# Substitutions in a minibinder for an ArsR-type helix-turn-helix domain

The target, an HTH arsR-type domain-containing protein from Alphaproteobacteria: MALADPQGAAALGARAEQVAAVLTELSNPRRLMILCLLAEGERSVGALQDALGLGQSALSQHLARLRSAGMVATRRDGTSVHYRIADPETAKVMMALHDVFCGPESAA

The starting design, a 91-residue minibinder: SERPELIIRVPDPDRGEGPIVRIIDPDENGRMRVIIEMKENENAIMTIDVIATVLIYLFKQYGFEFESKELVYNEKEGRWRMTLILKLLKQ

Structure prediction before any mutation:
Amino acid sequence: MALADPQGAAALGARAEQVAAVLTELSNPRRLMILCLLAEGERSVGALQDALGLGQSALSQHLARLRSAGMVATRRDGTSVHYRIADPETAKVMMALHDVFCGPESAA
Amino acid sequence: SERPELIIRVPDPDRGEGPIVRIIDPDENGRMRVIIEMKENENAIMTIDVIATVLIYLFKQYGFEFESKELVYNEKEGRWRMTLILKLLKQ
């Protein structure tokens, strides 16, 4: 697909809404750090709380937004709920961001 | 005469207006200008950097390579503006 082609520009326009949804969620430092941790692998809610130092209510709100945006999904493991990145575009984006933004100071 | 422009609005439920991204189609030299603007806040520079990184990654898939960026603050408007230049690699 080439941007100089009118069909290429139209295809990028259609992706603009997907990009906007991803950028909306990444514009919050807490959600950025959640996605950084999930890019390294699936994690339980408890593991996310521990890693981020977040209370259950705050974490739940962020996870609900990411779930509603289709960026993460859940899996039950007994009584535990585990989160993983569910959207391939989100996974690719987090690979691009990882070395620049995924560190302890990004959580602040 | 005018090059086509794509506008992406990034809503911010806590602040109302979020970042605005303008993508101006390549000129005859293959240079695409991408402009990221937002109001000043405690996360503005980080937010702009995240958006820029995502866009550079996205457009690399279409054959564009990052060439330059410039970040400017407009004190009258209280707004940051980053301008990215991405150059199409033909061949």

The site is mostly helical. It includes the target's small residues from G8 to G13, the hydrophobic L12, V19, L23, L26, L32, V93, L97 and F101, and a more polar stretch around T24, S27 and N28. The binder covers it with helix 1, strand 1 and a neighbouring loop.

All structures here are computed, and every verdict on binding comes from a predicted interface score, not an experiment. Each mutant is made from the best design so far, the incumbent, and compared with it. Substitutions always refer to the binder.

## L58S

What happens when L58, in helix 1, becomes serine?

Result: The mutant scores below the starting design, which stays the incumbent. L58 only grazes the target's R15 and V19, yet with serine no reliable complex is predicted. A small polar side chain may leave a gap in the hydrophobic packing.

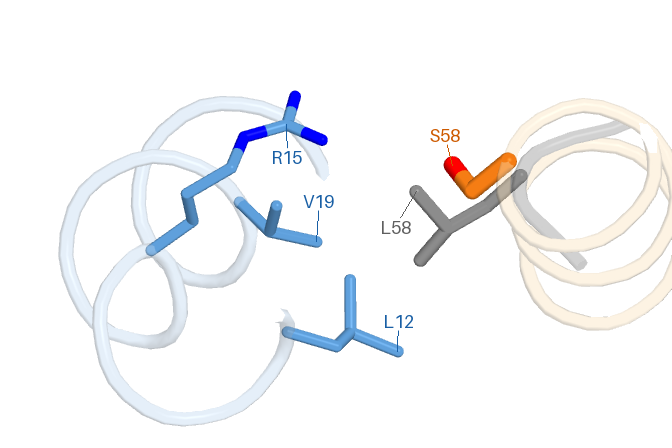
L58S near target L12, R15 and V19, with the old side chain gray, the new one orange and target residues blue. In every panel, a dashed line is a polar contact in that particular model; the discussion ignores those that don't recur across predictions.

## V50G+Y57M

How does helix 1 fare with glycine at 50 and methionine at 57?

Result: The pair is predicted to be strongly deleterious. V50 rests against the target's L26, L97 and F101, and Y57 against its K92 and A96, but the mutant has no dependable placement. Glycine removes a side chain and tends to destabilize helices, making it a plausible cause, though Y57M may contribute.

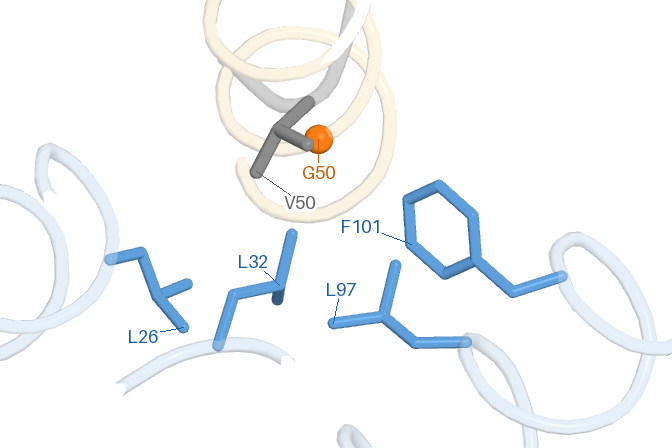
V50G beside target L26, L32, L97 and F101.

## T53V

Does it matter if T53, in helix 1, trades its hydroxyl for a methyl group?

Result: T53V is superior by the score and becomes the incumbent. Threonine contacts the target's L97 and F101, while valine contacts its A96 and L97. The two side chains are similar in shape, so the gain probably comes from removing a polar group from a hydrophobic patch.

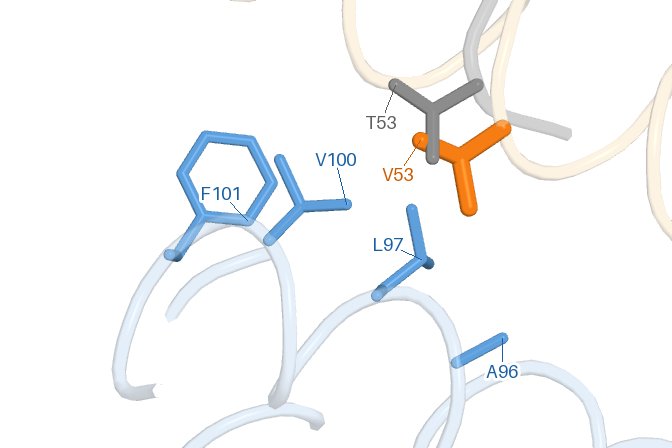
T53V among target A96, L97, V100 and F101.

## D25L

Can leucine replace the loop residue D25?

Result: D25L is expected to hurt badly. Aspartate only brushes the target's A9 and A10, and the leucine mutant cannot be placed with confidence. Such light contact does not explain the loss, although aspartate often supports a loop's shape through hydrogen bonds that leucine cannot make.

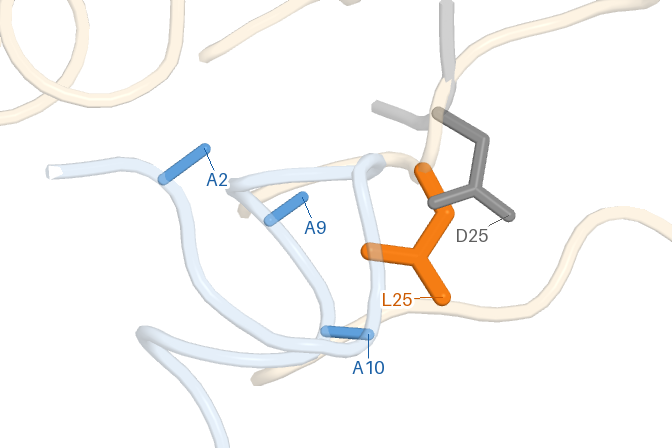
D25L near target A2, A9 and A10.

## M46F+T47S

What follows from an aromatic ring at 46 and a smaller alcohol at 47, both in helix 1?

Result: This mutant scores above the incumbent and replaces it, keeping V53. F46 retains methionine's contacts with the target's P29, L32 and F101 and also reaches its S27 and N28. Where T47 packs against target S27, S47 hydrogen-bonds to that residue's backbone.

Elsewhere, the backbone of binder P11 gains a hydrogen bond to target T24, binder P13 settles against target T24 and R65, and binder I8 leaves target V19. The broad ring may fill this surface better, but neither substitution can be credited alone.

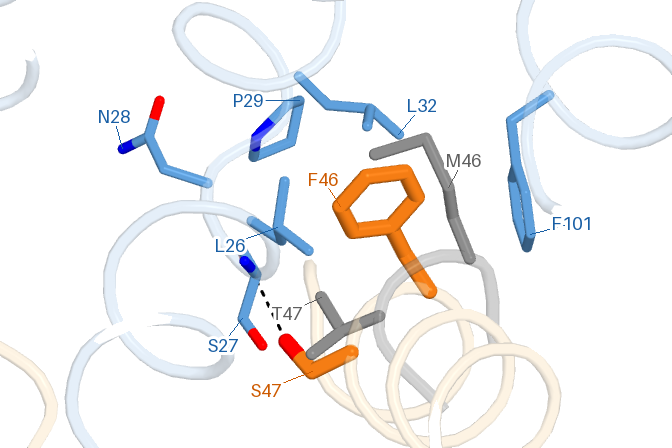
M46F+T47S beside target L26, S27, N28, P29, L32 and F101.

## P13W+F59G+Y62N

What if loop residue 13 grows while two aromatics in helix 1 shrink?

Result: The combination is far inferior by the score. W13 keeps the target's R65 but loses its T24. G59 hardly reaches target L12, whereas F59 covers both G8 and L12. N62 still touches target A11 but gives up tyrosine's hydrogen bond to that backbone and its contact with target P6.

Binder L6 and I8 also lose contacts. New salt bridges from binder D14 to target R31 and R65 apparently cannot make up for the lost packing.

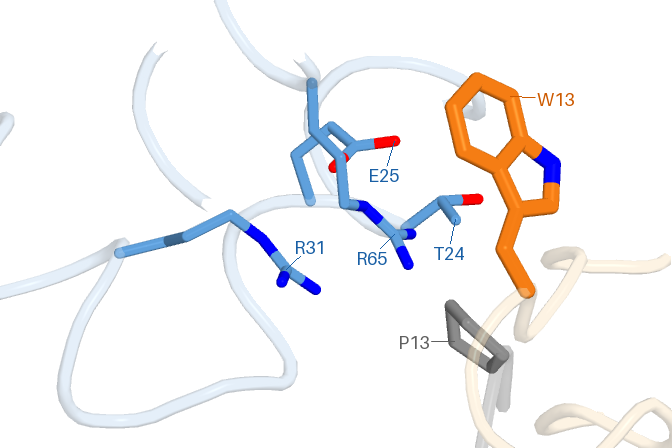
P13W near target T24, E25, R31 and R65.

## E17P+K69E

What is the effect of a proline in a loop and a charge reversal in strand 4?

Result: Together they are predicted to be deleterious. Neither position has a lasting contact with the target before or after, so the contacts offer no explanation.

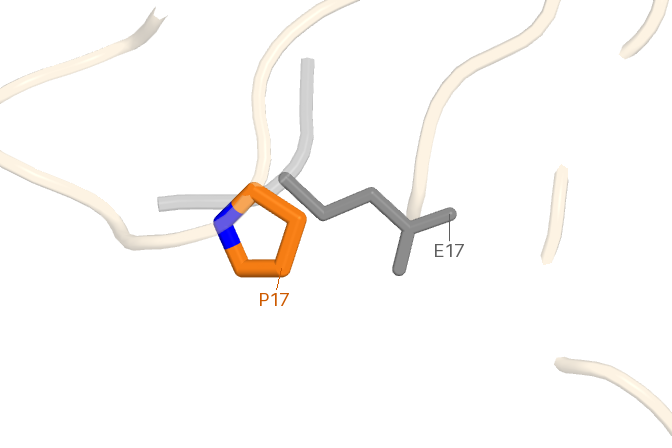
E17P, with no target residue close enough to be drawn.

## P13R+D49M

How do arginine at loop position 13 and methionine at helix position 49 compare with the incumbent?

Result: The mutant scores far below it. P13 lies against the target's T24 and R65, and D49 against its F101, but the mutant yields no trustworthy complex. Arginine would remove proline's rigidity and bring positive charge near target R65, though its effect cannot be separated from that of D49M.

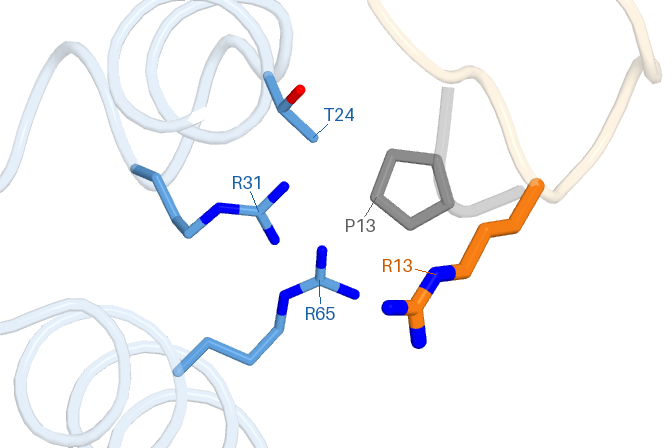
P13R near target T24, R31 and R65.

## N43F+Y57P

How does helix 1 respond to phenylalanine at 43 and proline at 57?

Result: The pair is expected to hurt severely. In the incumbent, N43 touches the target's P29 and Y57 spans its K92, V93 and A96. The mutant's position on the target is uncertain. Proline probably disrupts the helix as well as removing the ring, but N43F may share the blame.

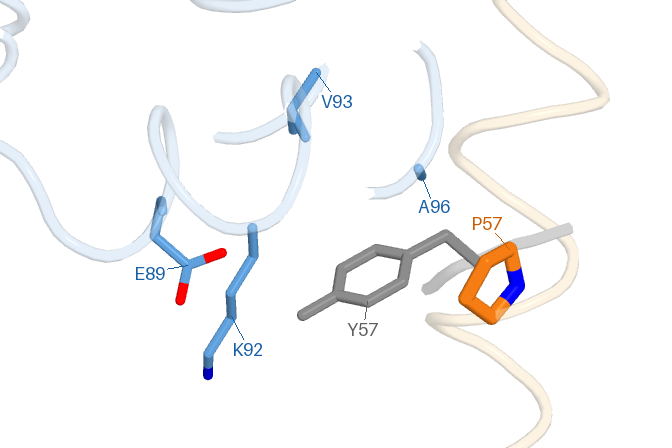
Y57P beside target E89, K92, V93 and A96.

## D14T

What does threonine do in place of the loop residue D14?

Result: D14T is predicted to be strongly deleterious. Aspartate makes only glancing contact with the target's N28, and threonine makes no stable contact. The neighbouring binder residue, P13, also loses target T24. Aspartate may help position this loop, or its charge may suit the target's nearby arginines.

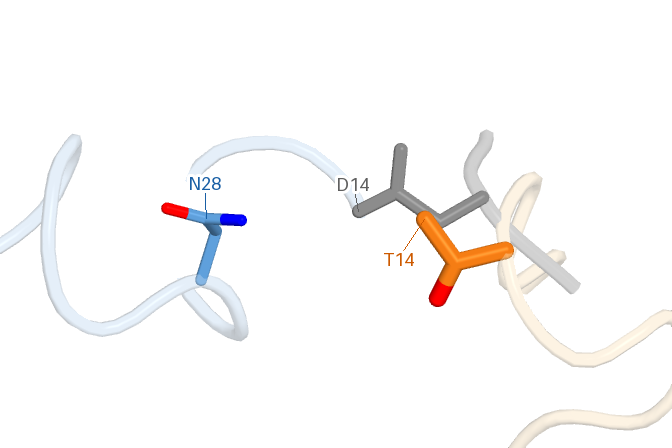
D14T near target N28.

## D14A+V53T+L55M

What comes of alanine at loop position 14, with threonine restored at 53 and methionine at 55 in helix 1?

Result: The score puts this mutant far below the incumbent. A14 loses the faint contact with target N28. T53 keeps the target's L97 and F101 but not its A96, and position 55 shifts from skimming target L12 to skimming its V19 and L23.

Binder L6 loses target A9, and binder D25 loses its hydrogen bond to that residue's backbone. As with D14T, binder P13 parts from target T24. The outcome fits the earlier preferences for D14 and V53, leaving the effect of L55M unknown.

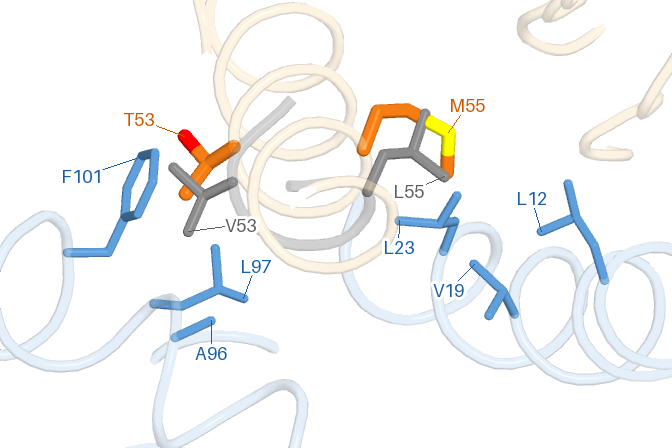
V53T+L55M beside target L12, V19, L23, A96, L97 and F101.

## L6F

What does a larger hydrophobic residue do at position 6 in strand 1?

Result: L6F is inferior by the score. Both side chains contact the target's A9 and G13, but phenylalanine exchanges target L12 for A16. The flat ring may fit this stretch of helix less snugly than branched leucine.

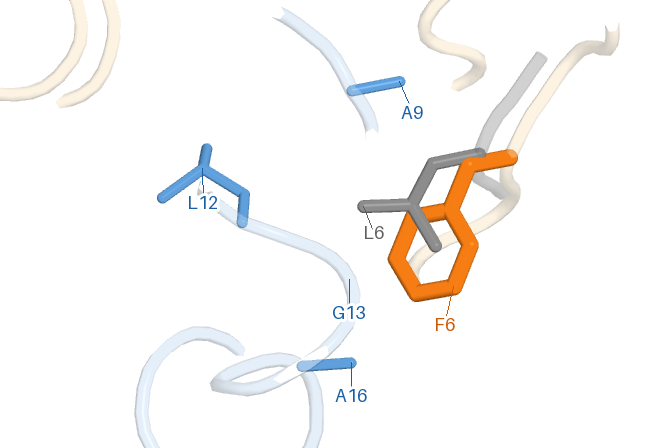
L6F beside target A9, L12, G13 and A16.

## L6V+D25L+F46E

What happens when strand 1, a loop and helix 1 change together in this way?

Result: The trio is expected to hurt greatly, and no convincing complex is predicted. In the incumbent, L6 covers the target's A9, L12 and G13, D25 hydrogen-bonds to its A9 backbone, and F46 lies across its S27, N28, P29, L32 and F101. Glutamate seems poorly suited to that largely nonpolar surface, but D25L scores badly alone and could account for the drop.

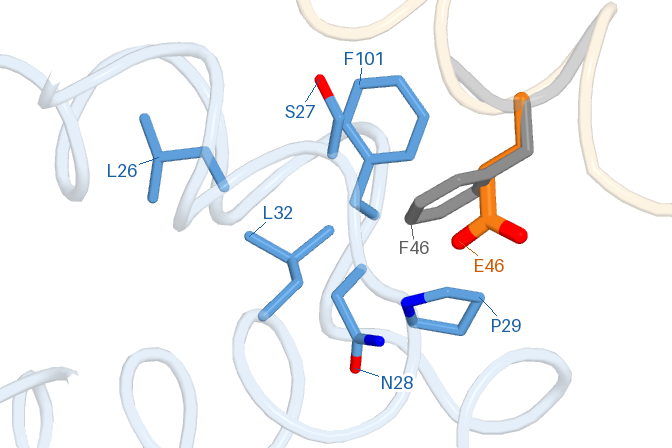
F46E beside target L26, S27, N28, P29, L32 and F101, with the mutant laid onto the earlier design's pose.

## P26K+L55Q+F64V

How does the binder fare with lysine in a loop, glutamine in helix 1 and valine in strand 4?

Result: The mutant is far inferior by the score and has no reliable placement. P26 and F64 just reach the target's G8, and L55 its L12. These light contacts explain little, so the substitutions may instead disturb the binder's own packing.

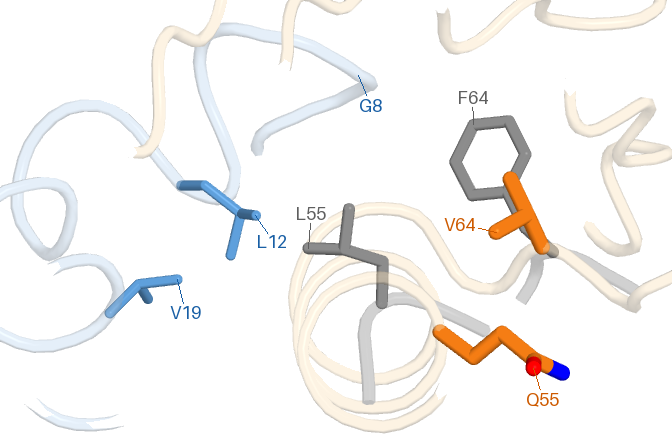
L55Q+F64V near target G8, L12 and V19, with the mutant laid onto the earlier design's pose.

## N43D+S47A+D49N

What results from moving a negative charge from 49 to 43 and removing the hydroxyl at 47, all in helix 1?

Result: The set is predicted to be beneficial and becomes the incumbent, retaining F46 and V53. D43 still touches the target's P29, and N49 its F101. A47 packs against target S27 without serine's hydrogen bond, so that bond appears dispensable. Binder Y57 loses target K92.

Aspartate may suit the neighbourhood of target R30, neutral asparagine may sit better beside target F101, and alanine favors helices. None of these effects is isolated.

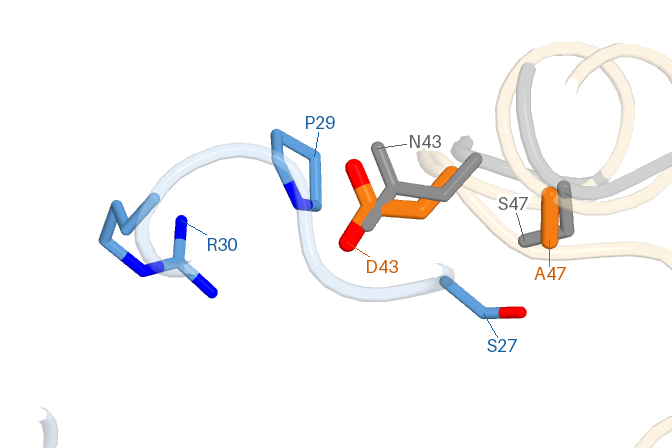
N43D+S47A near target S27, P29 and R30.

## E17P

What does the loop proline at 17 do on its own?

Result: E17P is predicted to be about neutral and is not carried forward. Neither residue holds a contact with the target, although binder Y57 regains target K92. This hints that K69E causes the loss in the earlier pair, but the incumbent differs between the two comparisons.

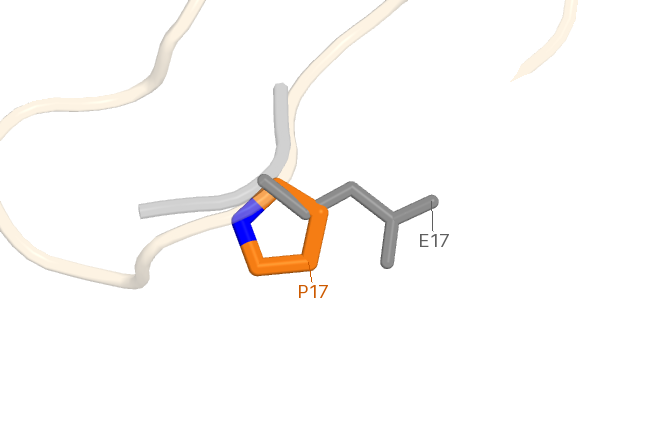
E17P, with no target residue near enough to show.

## Y73F

Does removing the hydroxyl of Y73, in strand 4, change anything?

Result: Y73F scores about level with the incumbent, which stays. Neither ring engages the target consistently. Binder Y57 again regains target K92 with no clear benefit, suggesting that this contact matters little.

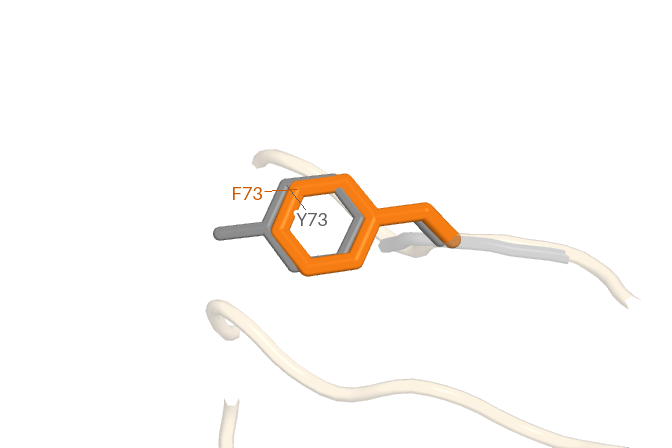
Y73F, with no target residue within drawing range.

## The final design

The best design overall is N43D+M46F+T47A+D49N+T53V. It scores far above the starting design, and its interface is predicted with confidence.

Its sequence: SERPELIIRVPDPDRGEGPIVRIIDPDENGRMRVIIEMKENEDAIFAINVIAVVLIYLFKQYGFEFESKELVYNEKEGRWRMTLILKLLKQ

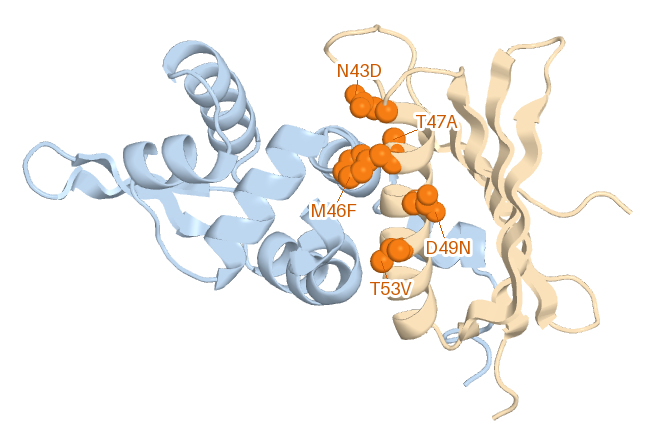
The whole final complex, with the target pale blue, the binder pale orange and side chains that differ from the start as orange spheres.

## What this target wants from a binder

The predictions favor a hydrophobic face on helix 1. Binder V50, I51, V53 and V54 cover the target's L23, L26, V93, L97 and F101, and valine is preferred to threonine at 53. Binder F46 spreads over the surface around target P29, with D43, A47 and N49 beside it, though these four are supported only in combination.

At the other end, the predictions favor leucine at binder positions 6 and 58, facing target L12 and V19 respectively. The aromatics Y57, F59 and Y62 also carry contacts, and every multiple mutant that replaces any of them scores poorly. In the loops, binder D14 and D25 are best kept as aspartates, and P13 is retained against target T24 and R65.

The predictions argue against glycine, proline or polar replacements on the helix's hydrophobic face, extra bulk at position 6, and treating a residue as expendable because it touches the target only lightly.